The target is endothelial zinc finger protein induced by tumor necrosis factor alpha, from Araneus ventricosus.

Target sequence: MHTKEKPYACDICSKAFAQRSNMERHLRTHTKEKPYACDICSKAFSQRNSMEKHLRTHTKEKPYVCDICSKAFSQRHHIMTHLRTHTKEKPYECDICSKAFTQRSNMERHLRTHTKEKPYACDI

Starting minibinder sequence: SFMRDAIDFVVEEAETYQEKRVIVRYALRQLIREQGSLSRRQYRRLMRDFMRDARRVIRRARSKRELRRGLRRLQRRYLRRIRRYLAQ

Folding the sequences together gives this model.
Amino acid sequence: MHTKEKPYACDICSKAFAQRSNMERHLRTHTKEKPYACDICSKAFSQRNSMEKHLRTHTKEKPYVCDICSKAFSQRHHIMTHLRTHTKEKPYECDICSKAFTQRSNMERHLRTHTKEKPYACDI
Amino acid sequence: SFMRDAIDFVVEEAETYQEKRVIVRYALRQLIREQGSLSRRQYRRLMRDFMRDARRVIRRARSKRELRRGLRRLQRRYLRRIRRYLAQ
Repeated sequence: MHTKEKPYACDICSKAFAQRSNMERHLRTHTKEKPYACDICSKAFSQRNSMEKHLRTHTKEKPYVCDICSKAFSQRHHIMTHLRTHTKEKPYECDICSKAFTQRSNMERHLRTHTKEKPYACDI
Repeated sequence: SFMRDAIDFVVEEAETYQEKRVIVRYALRQLIREQGSLSRRQYRRLMRDFMRDARRVIRRARSKRELRRGLRRLQRRYLRRIRRYLAQ
């Protein structure tokens, strides 16, 4: 709720930081701790086999998982309609990660974290 | 494929630029999953480049037909790029 006080949030664990350098250093702990991210829901794992076992929990009955809120859907039309609901609260999305912002200036400032040679800023 | 359905949804049902963006972004992730696993660097570069190109197509299209054609062209271009990454 208090995103203005700590504008730099980790997408992996939701920790927030007042300074970008602290968030970037924190992200490096995830590359040491949880380098294997699920492509479906963005959960991260310390071991590849744990991530692969987790992938099997995504059932064939609801294969379309929202990468923003983790809700699962059985039909392509349903996930696409659902994704529209996320644009009403935070209309400014990062093209590189799933992070979204209420103000364009915050999104533009966030985009600069992807240009600083850090491979895991706003990790997906 | 999911991307084909997403393009149709974007053209016929999505109303705002932001809705179109979030849908094509999700669809690209599904397209990558259908083909295989990319490295994190390959994935980030592909997402960045695709979303930049998709933004231009969405903003410049003046008709549903133009939008559909532009997004289908991107789909073909980026499917080839994904396959090249996977062949390395």

All structures and outcomes here are computed predictions, and none has been measured.

## Candidate 1: positions 18 and 19

What happens when the starting binder, the first reference, receives Q18→D and E19→R in helix 2?

Binding is predicted to weaken sharply, so the reference stays. Originally, binder Q18 and E19 rest against target T87, and E19 forms a salt bridge with target R84. The mutant cannot be placed reliably, but repulsion between the new arginine and R84 is a plausible cause.

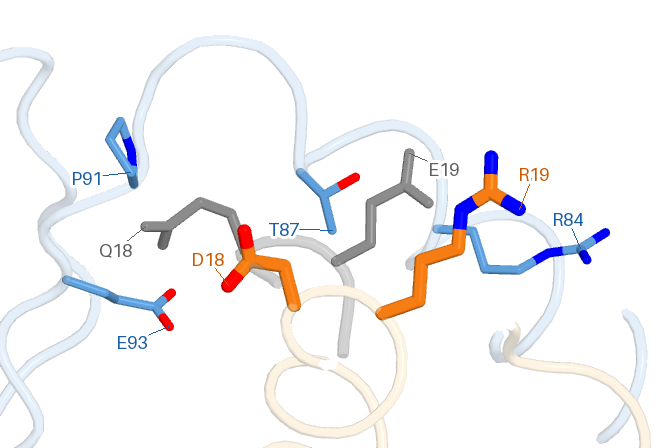
Q18→D and E19→R near target R84, T87, P91 and E93, with old side chains gray, new ones orange and target residues blue. Here and below, any dashes link polar atoms that lie close in one sampled model; a bond that most other predictions lack is treated as absent in the text.

## Candidate 2: positions 18 and 48

How does the binder fare with Q18→F in helix 2 and R48→L in helix 3?

The pair is predicted to strengthen binding and enters the reference. F18 keeps the contact with target T87 and also reaches P91 and Y92, while L48 keeps target I96 and adds L111. Binder R25 gains a salt bridge to target E93. Covering more nonpolar surface probably helps, though neither mutation can be credited separately.

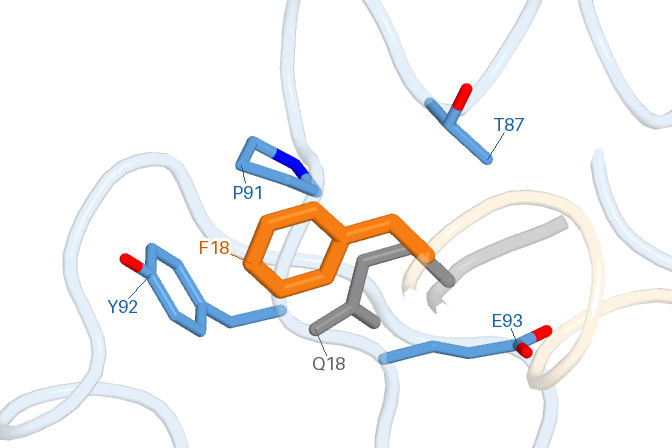
Q18→F beside target T87, P91, Y92 and E93.

## Candidate 3: positions 13 and 51

What follows from E13→Q in helix 1 and M51→R in helix 3?

They are predicted to be very harmful and are dropped. Binder E13 hydrogen-bonds to target H77, whereas Q13 only grazes target R84. Like the methionine, R51 lies against target D95, and it adds hydrogen bonds to the backbone of I96 and C97. However, the binder shifts and loses other contacts with that loop, which may outweigh the new bonds.

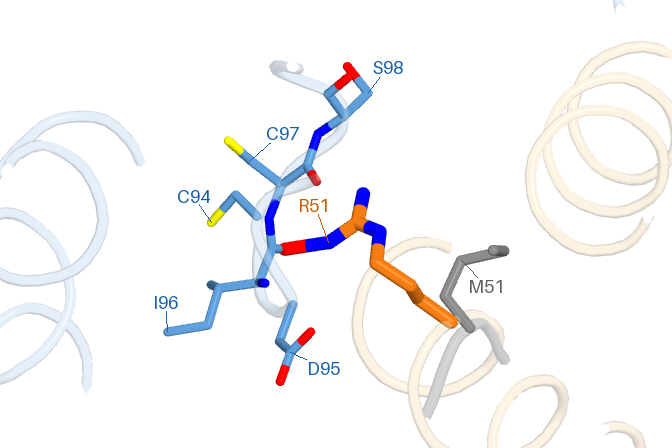
M51→R at target residues C94 to S98, with the old binder laid onto the new pose.

## Candidate 4: positions 18 and 25

Do F18→D and R25→K, both in helix 2, make a difference?

Predicted binding is about the same, and the reference stands. D18 touches target T87 but not P91 or Y92. K25 gives up the arginine's salt bridge to target D67, keeps the one to E93, and hydrogen-bonds to the backbone of C94 and C97. The mutations may offset each other, or both may matter little.

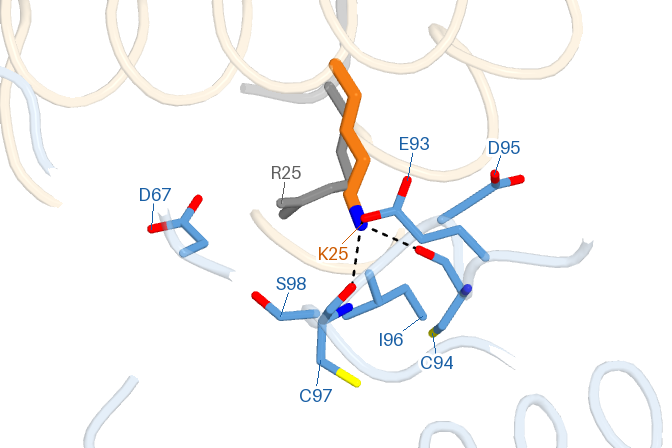
R25→K with target D67 and residues E93 to S98.

## Candidate 5: positions 19 and 20

What is the effect of E19→D and K20→R in helix 2?

Together they are predicted to be helpful, and both carry forward. The shorter D19 retains the salt bridge to target R84 and adds a hydrogen bond to T87. Neither lysine nor arginine at binder position 20 touches the target consistently. Binder I23 now meets target R84, and binder R25 bonds to the backbone of target C94 and D95, suggesting a better seated helix.

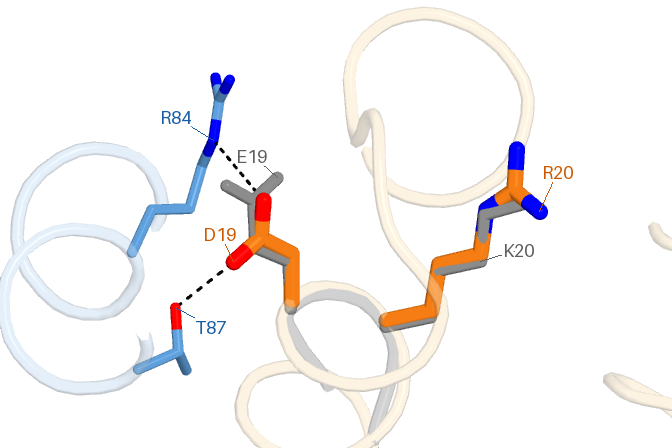
E19→D and K20→R with target R84 and T87.

## Candidate 6: positions 2 and 18

How do F2→H in helix 1 and F18→W in helix 2 affect the design?

This candidate is predicted to weaken binding greatly and is set aside. Binder F2 nestles among target Y64, R76, I79 and M80, but the more polar histidine loses I79 and M80. W18 retains target T87 and P91 but misses Y92. Lost hydrophobic packing is a likely cause, with each position's share uncertain.

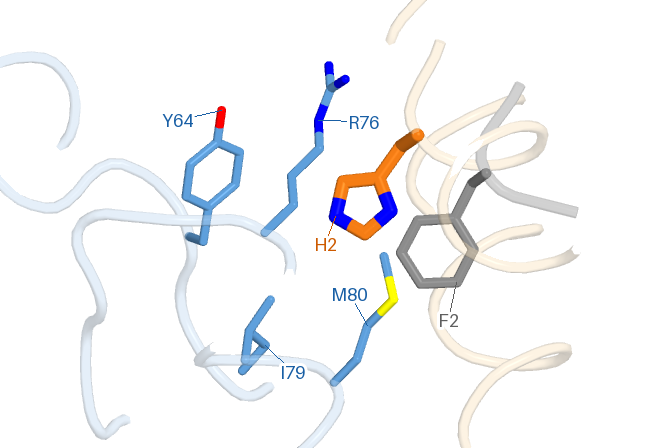
F2→H among target Y64, R76, I79 and M80.

## Candidate 7: positions 18 and 19

What if helix 2 carries F18→R and D19→E?

The combination is predicted to be very harmful, leaving the reference unchanged. R18 lacks the phenylalanine's contact with target Y92. E19 still pairs with target R84 but loses the hydrogen bond to T87, and binder R25 loses its salt bridge to target E93. Small losses along the helix may be adding up.

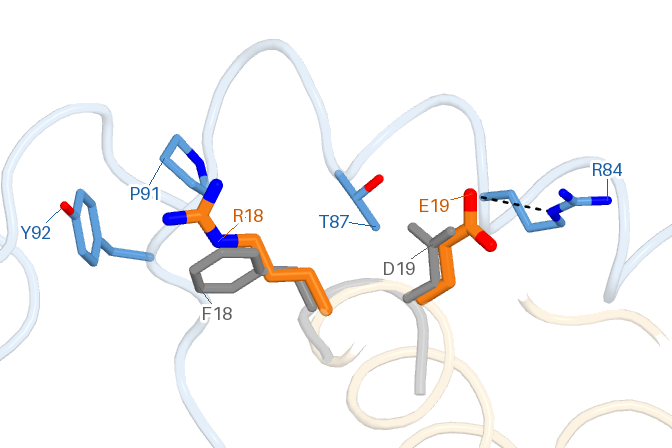
F18→R and D19→E near target R84, T87, P91 and Y92.

## Candidate 8: positions 18 and 19

Where do F18→V and D19→T leave the same stretch of helix?

Binding is predicted to weaken markedly, and neither mutation is kept. V18 touches target T87 and P91 but falls short of Y92. The uncharged T19 preserves the hydrogen bond to T87 but cannot form a salt bridge with target R84, and binder E15 loses its own bridge to R84. New contacts elsewhere apparently fail to compensate.

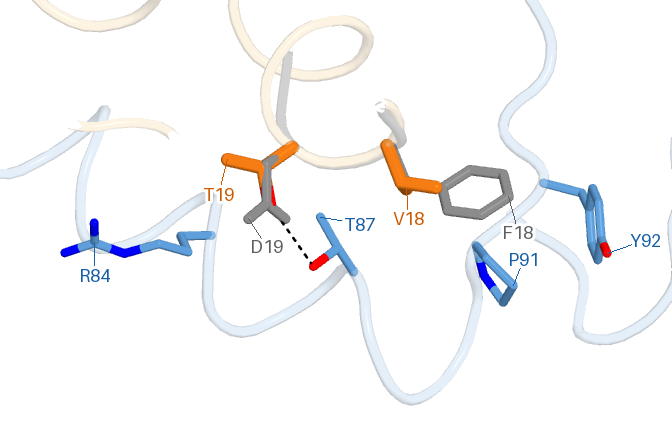
F18→V and D19→T near target R84, T87, P91 and Y92.

## Candidate 9: positions 22 and 25

What comes of V22→A and R25→K in helix 2?

They are predicted to strengthen binding, making this the new reference. Binder V22 sits against target L83 and T87, which A22 only brushes. K25 keeps the salt bridge to target E93 and hydrogen bonds to the backbone of C94 and C97, but drops those to D95 and I96. The contacts thus thin out and do not explain the gain.

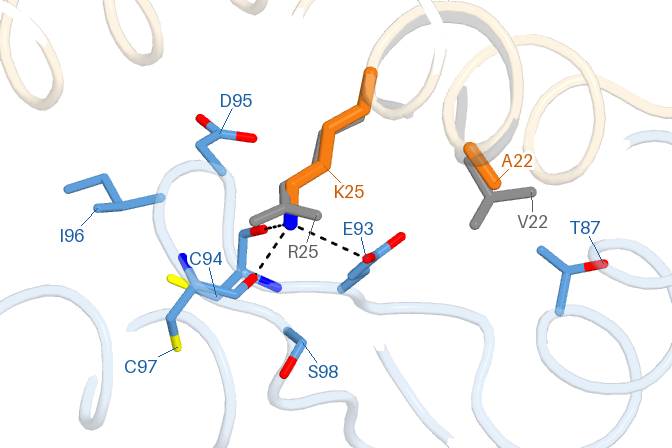
V22→A and R25→K with target T87 and residues E93 to S98.

## Candidate 10: positions 21 and 44

How does the design respond to R21→Y in helix 2 and R44→D in helix 3?

The pair is predicted to be harmless but offers no advantage, so it is not adopted. Y21 keeps the hydrogen bond to the backbone of target E93 and trades a salt bridge with D95 for a hydrogen bond. D44 stays against target I96 but loses H114 and the bridge to E117. Both salt bridges seem dispensable.

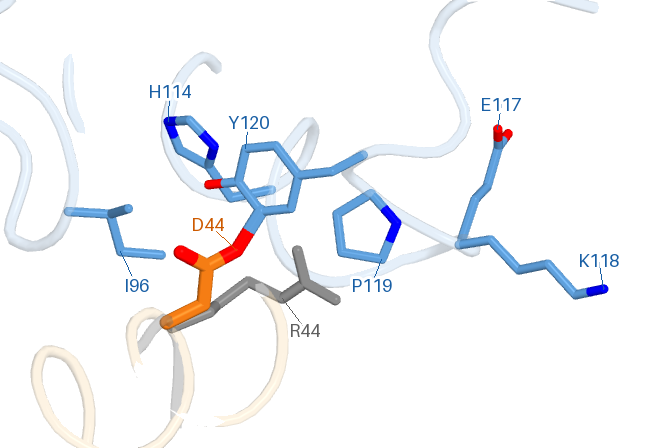
R44→D near target I96, H114 and E117.

## Candidate 11: positions 6 and 33

What do A6→M in helix 1 and R33→D in helix 2 do?

They are predicted to weaken binding, and the reference holds. Despite its length, M6 only skims target M80, as the alanine does. D33 forms a salt bridge with target K43, where R33 has no lasting partner, and binder R40 gains one with target E117. These added contacts leave the decline unexplained.

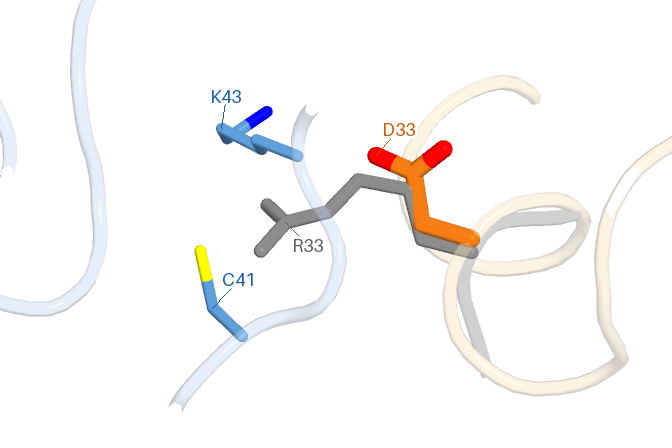
R33→D near target C41 and K43, with the old binder laid onto the new pose.

## Candidate 12: positions 9 and 21

What results from F9→E in helix 1 and R21→M in helix 2?

Binding is predicted to change little, so the reference remains. E9 keeps the phenylalanine's contact with target M80, loses H77 and gains a salt bridge to R84. M21 gives up the arginine's bonds to target E93 and D95. The new charge pair may balance these losses, or the lost contacts may contribute little.

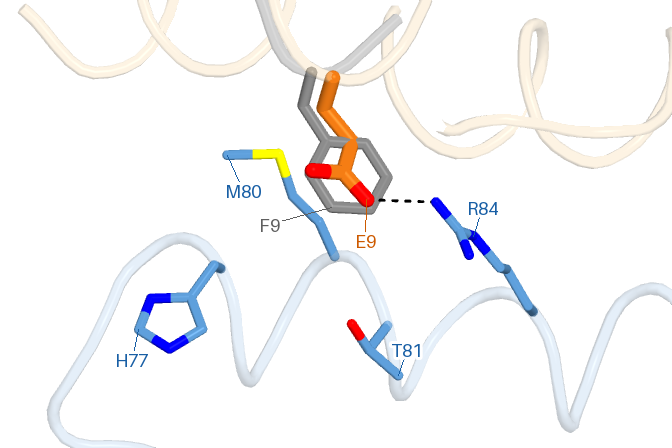
F9→E beside target H77, M80, T81 and R84.

## Candidate 13: positions 2 and 9

How does the binder take F2→E and F9→A in helix 1?

These mutations are predicted to be very harmful and are discarded. E2 forms a salt bridge with target R76 but abandons the ring's packing against Y64, I79 and M80. A9 loses target H77 and hardly reaches M80, and binder Y26 loses its packing against target V65. A charge pair seems a poor substitute for this much nonpolar contact.

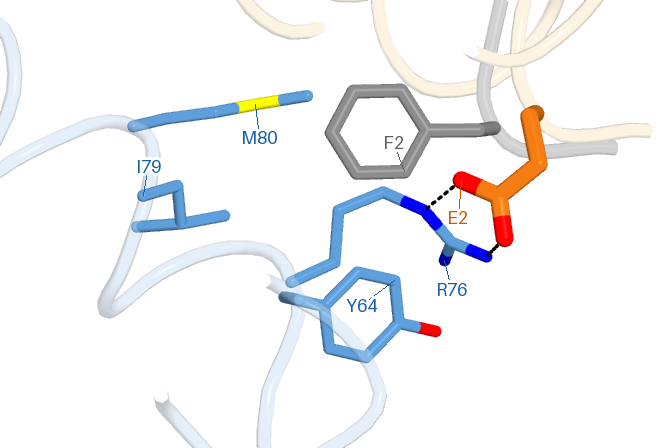
F2→E among target Y64, R76, I79 and M80.

## Candidate 14: positions 2 and 51

What happens with F2→Y in helix 1 and M51→E in helix 3?

Predicted binding weakens severely, and the reference is retained. No reliable arrangement of the complex emerges, so the new contacts are unknown. Tyrosine's hydroxyl may fit poorly where F2 meets target I79 and M80, or E51 may be repelled by target D95, against which the neutral methionine rests.

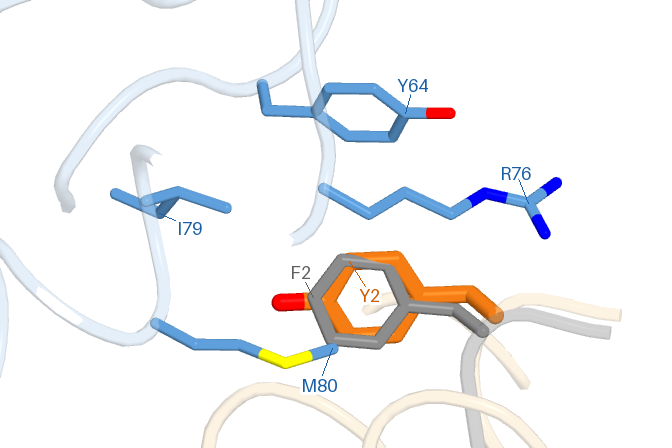
F2→Y with target Y64, R76, I79 and M80.

## Candidate 15: positions 44 and 45

Do R44→E and R45→Q in helix 3 alter the outcome?

They are predicted to be harmless, with no gain to carry forward. E44 still touches target I96, although the arginine's contacts with H114 and E117 disappear. Binder position 45 goes from no steady contact to a glancing one with target K118. As in candidate 10, binder M47 comes against target I96, which may cushion the loss.

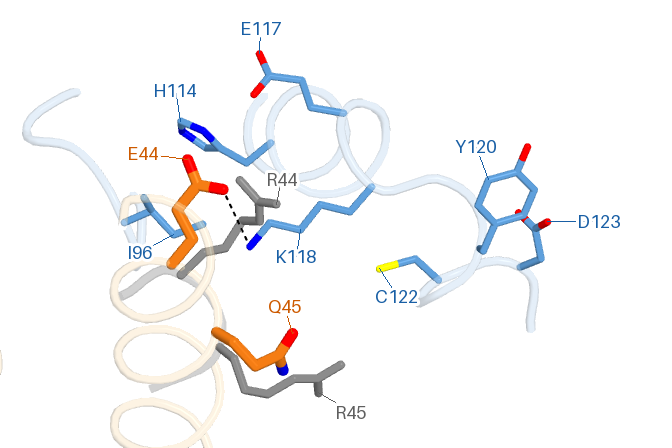
R44→E and R45→Q near target I96, H114, E117 and K118.

## Candidate 16: positions 9 and 19

What is the effect of F9→Y in helix 1 and D19→Y in helix 2?

Binding is predicted to stay about level, and the reference is kept. Y9 remains on target M80 and exchanges contact with H77 for a hydrogen bond to T81. Y19 loses the aspartate's hydrogen bond to target T87, but lies across M80, L83 and R84 and bonds to the M80 backbone. Broader packing may therefore stand in for an acid here.

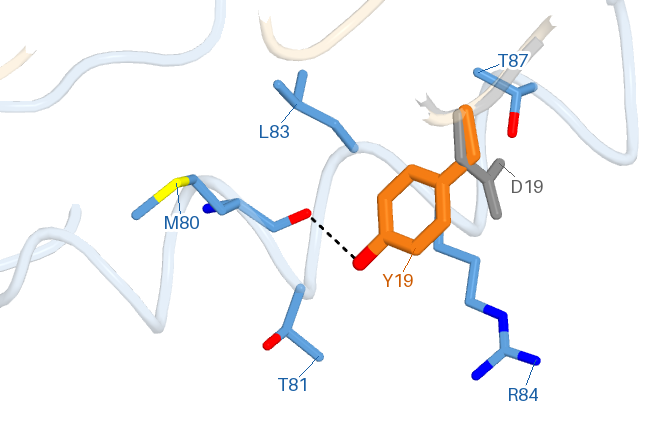
D19→Y beside target M80, T81, L83, R84 and T87.

## The best design and what the predictions favor

Candidate 9 is the best design, with predicted binding far stronger than at the start. It carries Q18→F, E19→D, K20→R, V22→A, R25→K and R48→L.

Final sequence: SFMRDAIDFVVEEAETYFDRRAIVKYALRQLIREQGSLSRRQYRRLMLDFMRDARRVIRRARSKRELRRGLRRLQRRYLRRIRRYLAQ

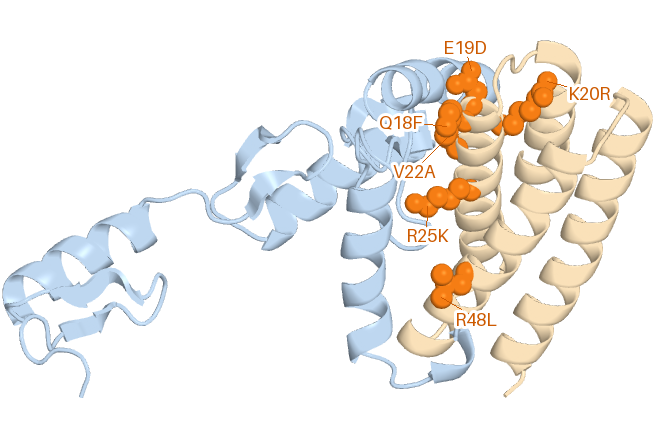
The whole final complex, with the target pale blue, the binder pale orange and side chains that differ from the start as orange spheres.

Because the mutations come in pairs, preferences at single positions are inferences. The predictions favor covering the target's nonpolar patch at Y64, I79, M80 and L83, as binder F2, I23 and Y26 do. Every candidate that replaces F2 fares much worse, while I23 and Y26 are untested. Nearby, binder position 9 accepts glutamate or tyrosine, both of which stay on target M80.

In helix 2, the predictions favor phenylalanine at 18 against target P91 and Y92, although aspartate is tolerated alongside R25→K. They favor aspartate at 19 facing target R84 and T87, with tyrosine as an alternative, and a small alanine at 22 together with a lysine at 25 that engages target E93 and the neighboring backbone. In helix 3, they favor nonpolar side chains: leucine at 48 against target I96 and L111, and methionine at 51 against target D95. Binder positions 21 and 44 need not be positive.

The predictions argue against more polar replacements for binder F2, a charge of either sign at binder position 51, and an arginine at binder position 19 opposite target R84.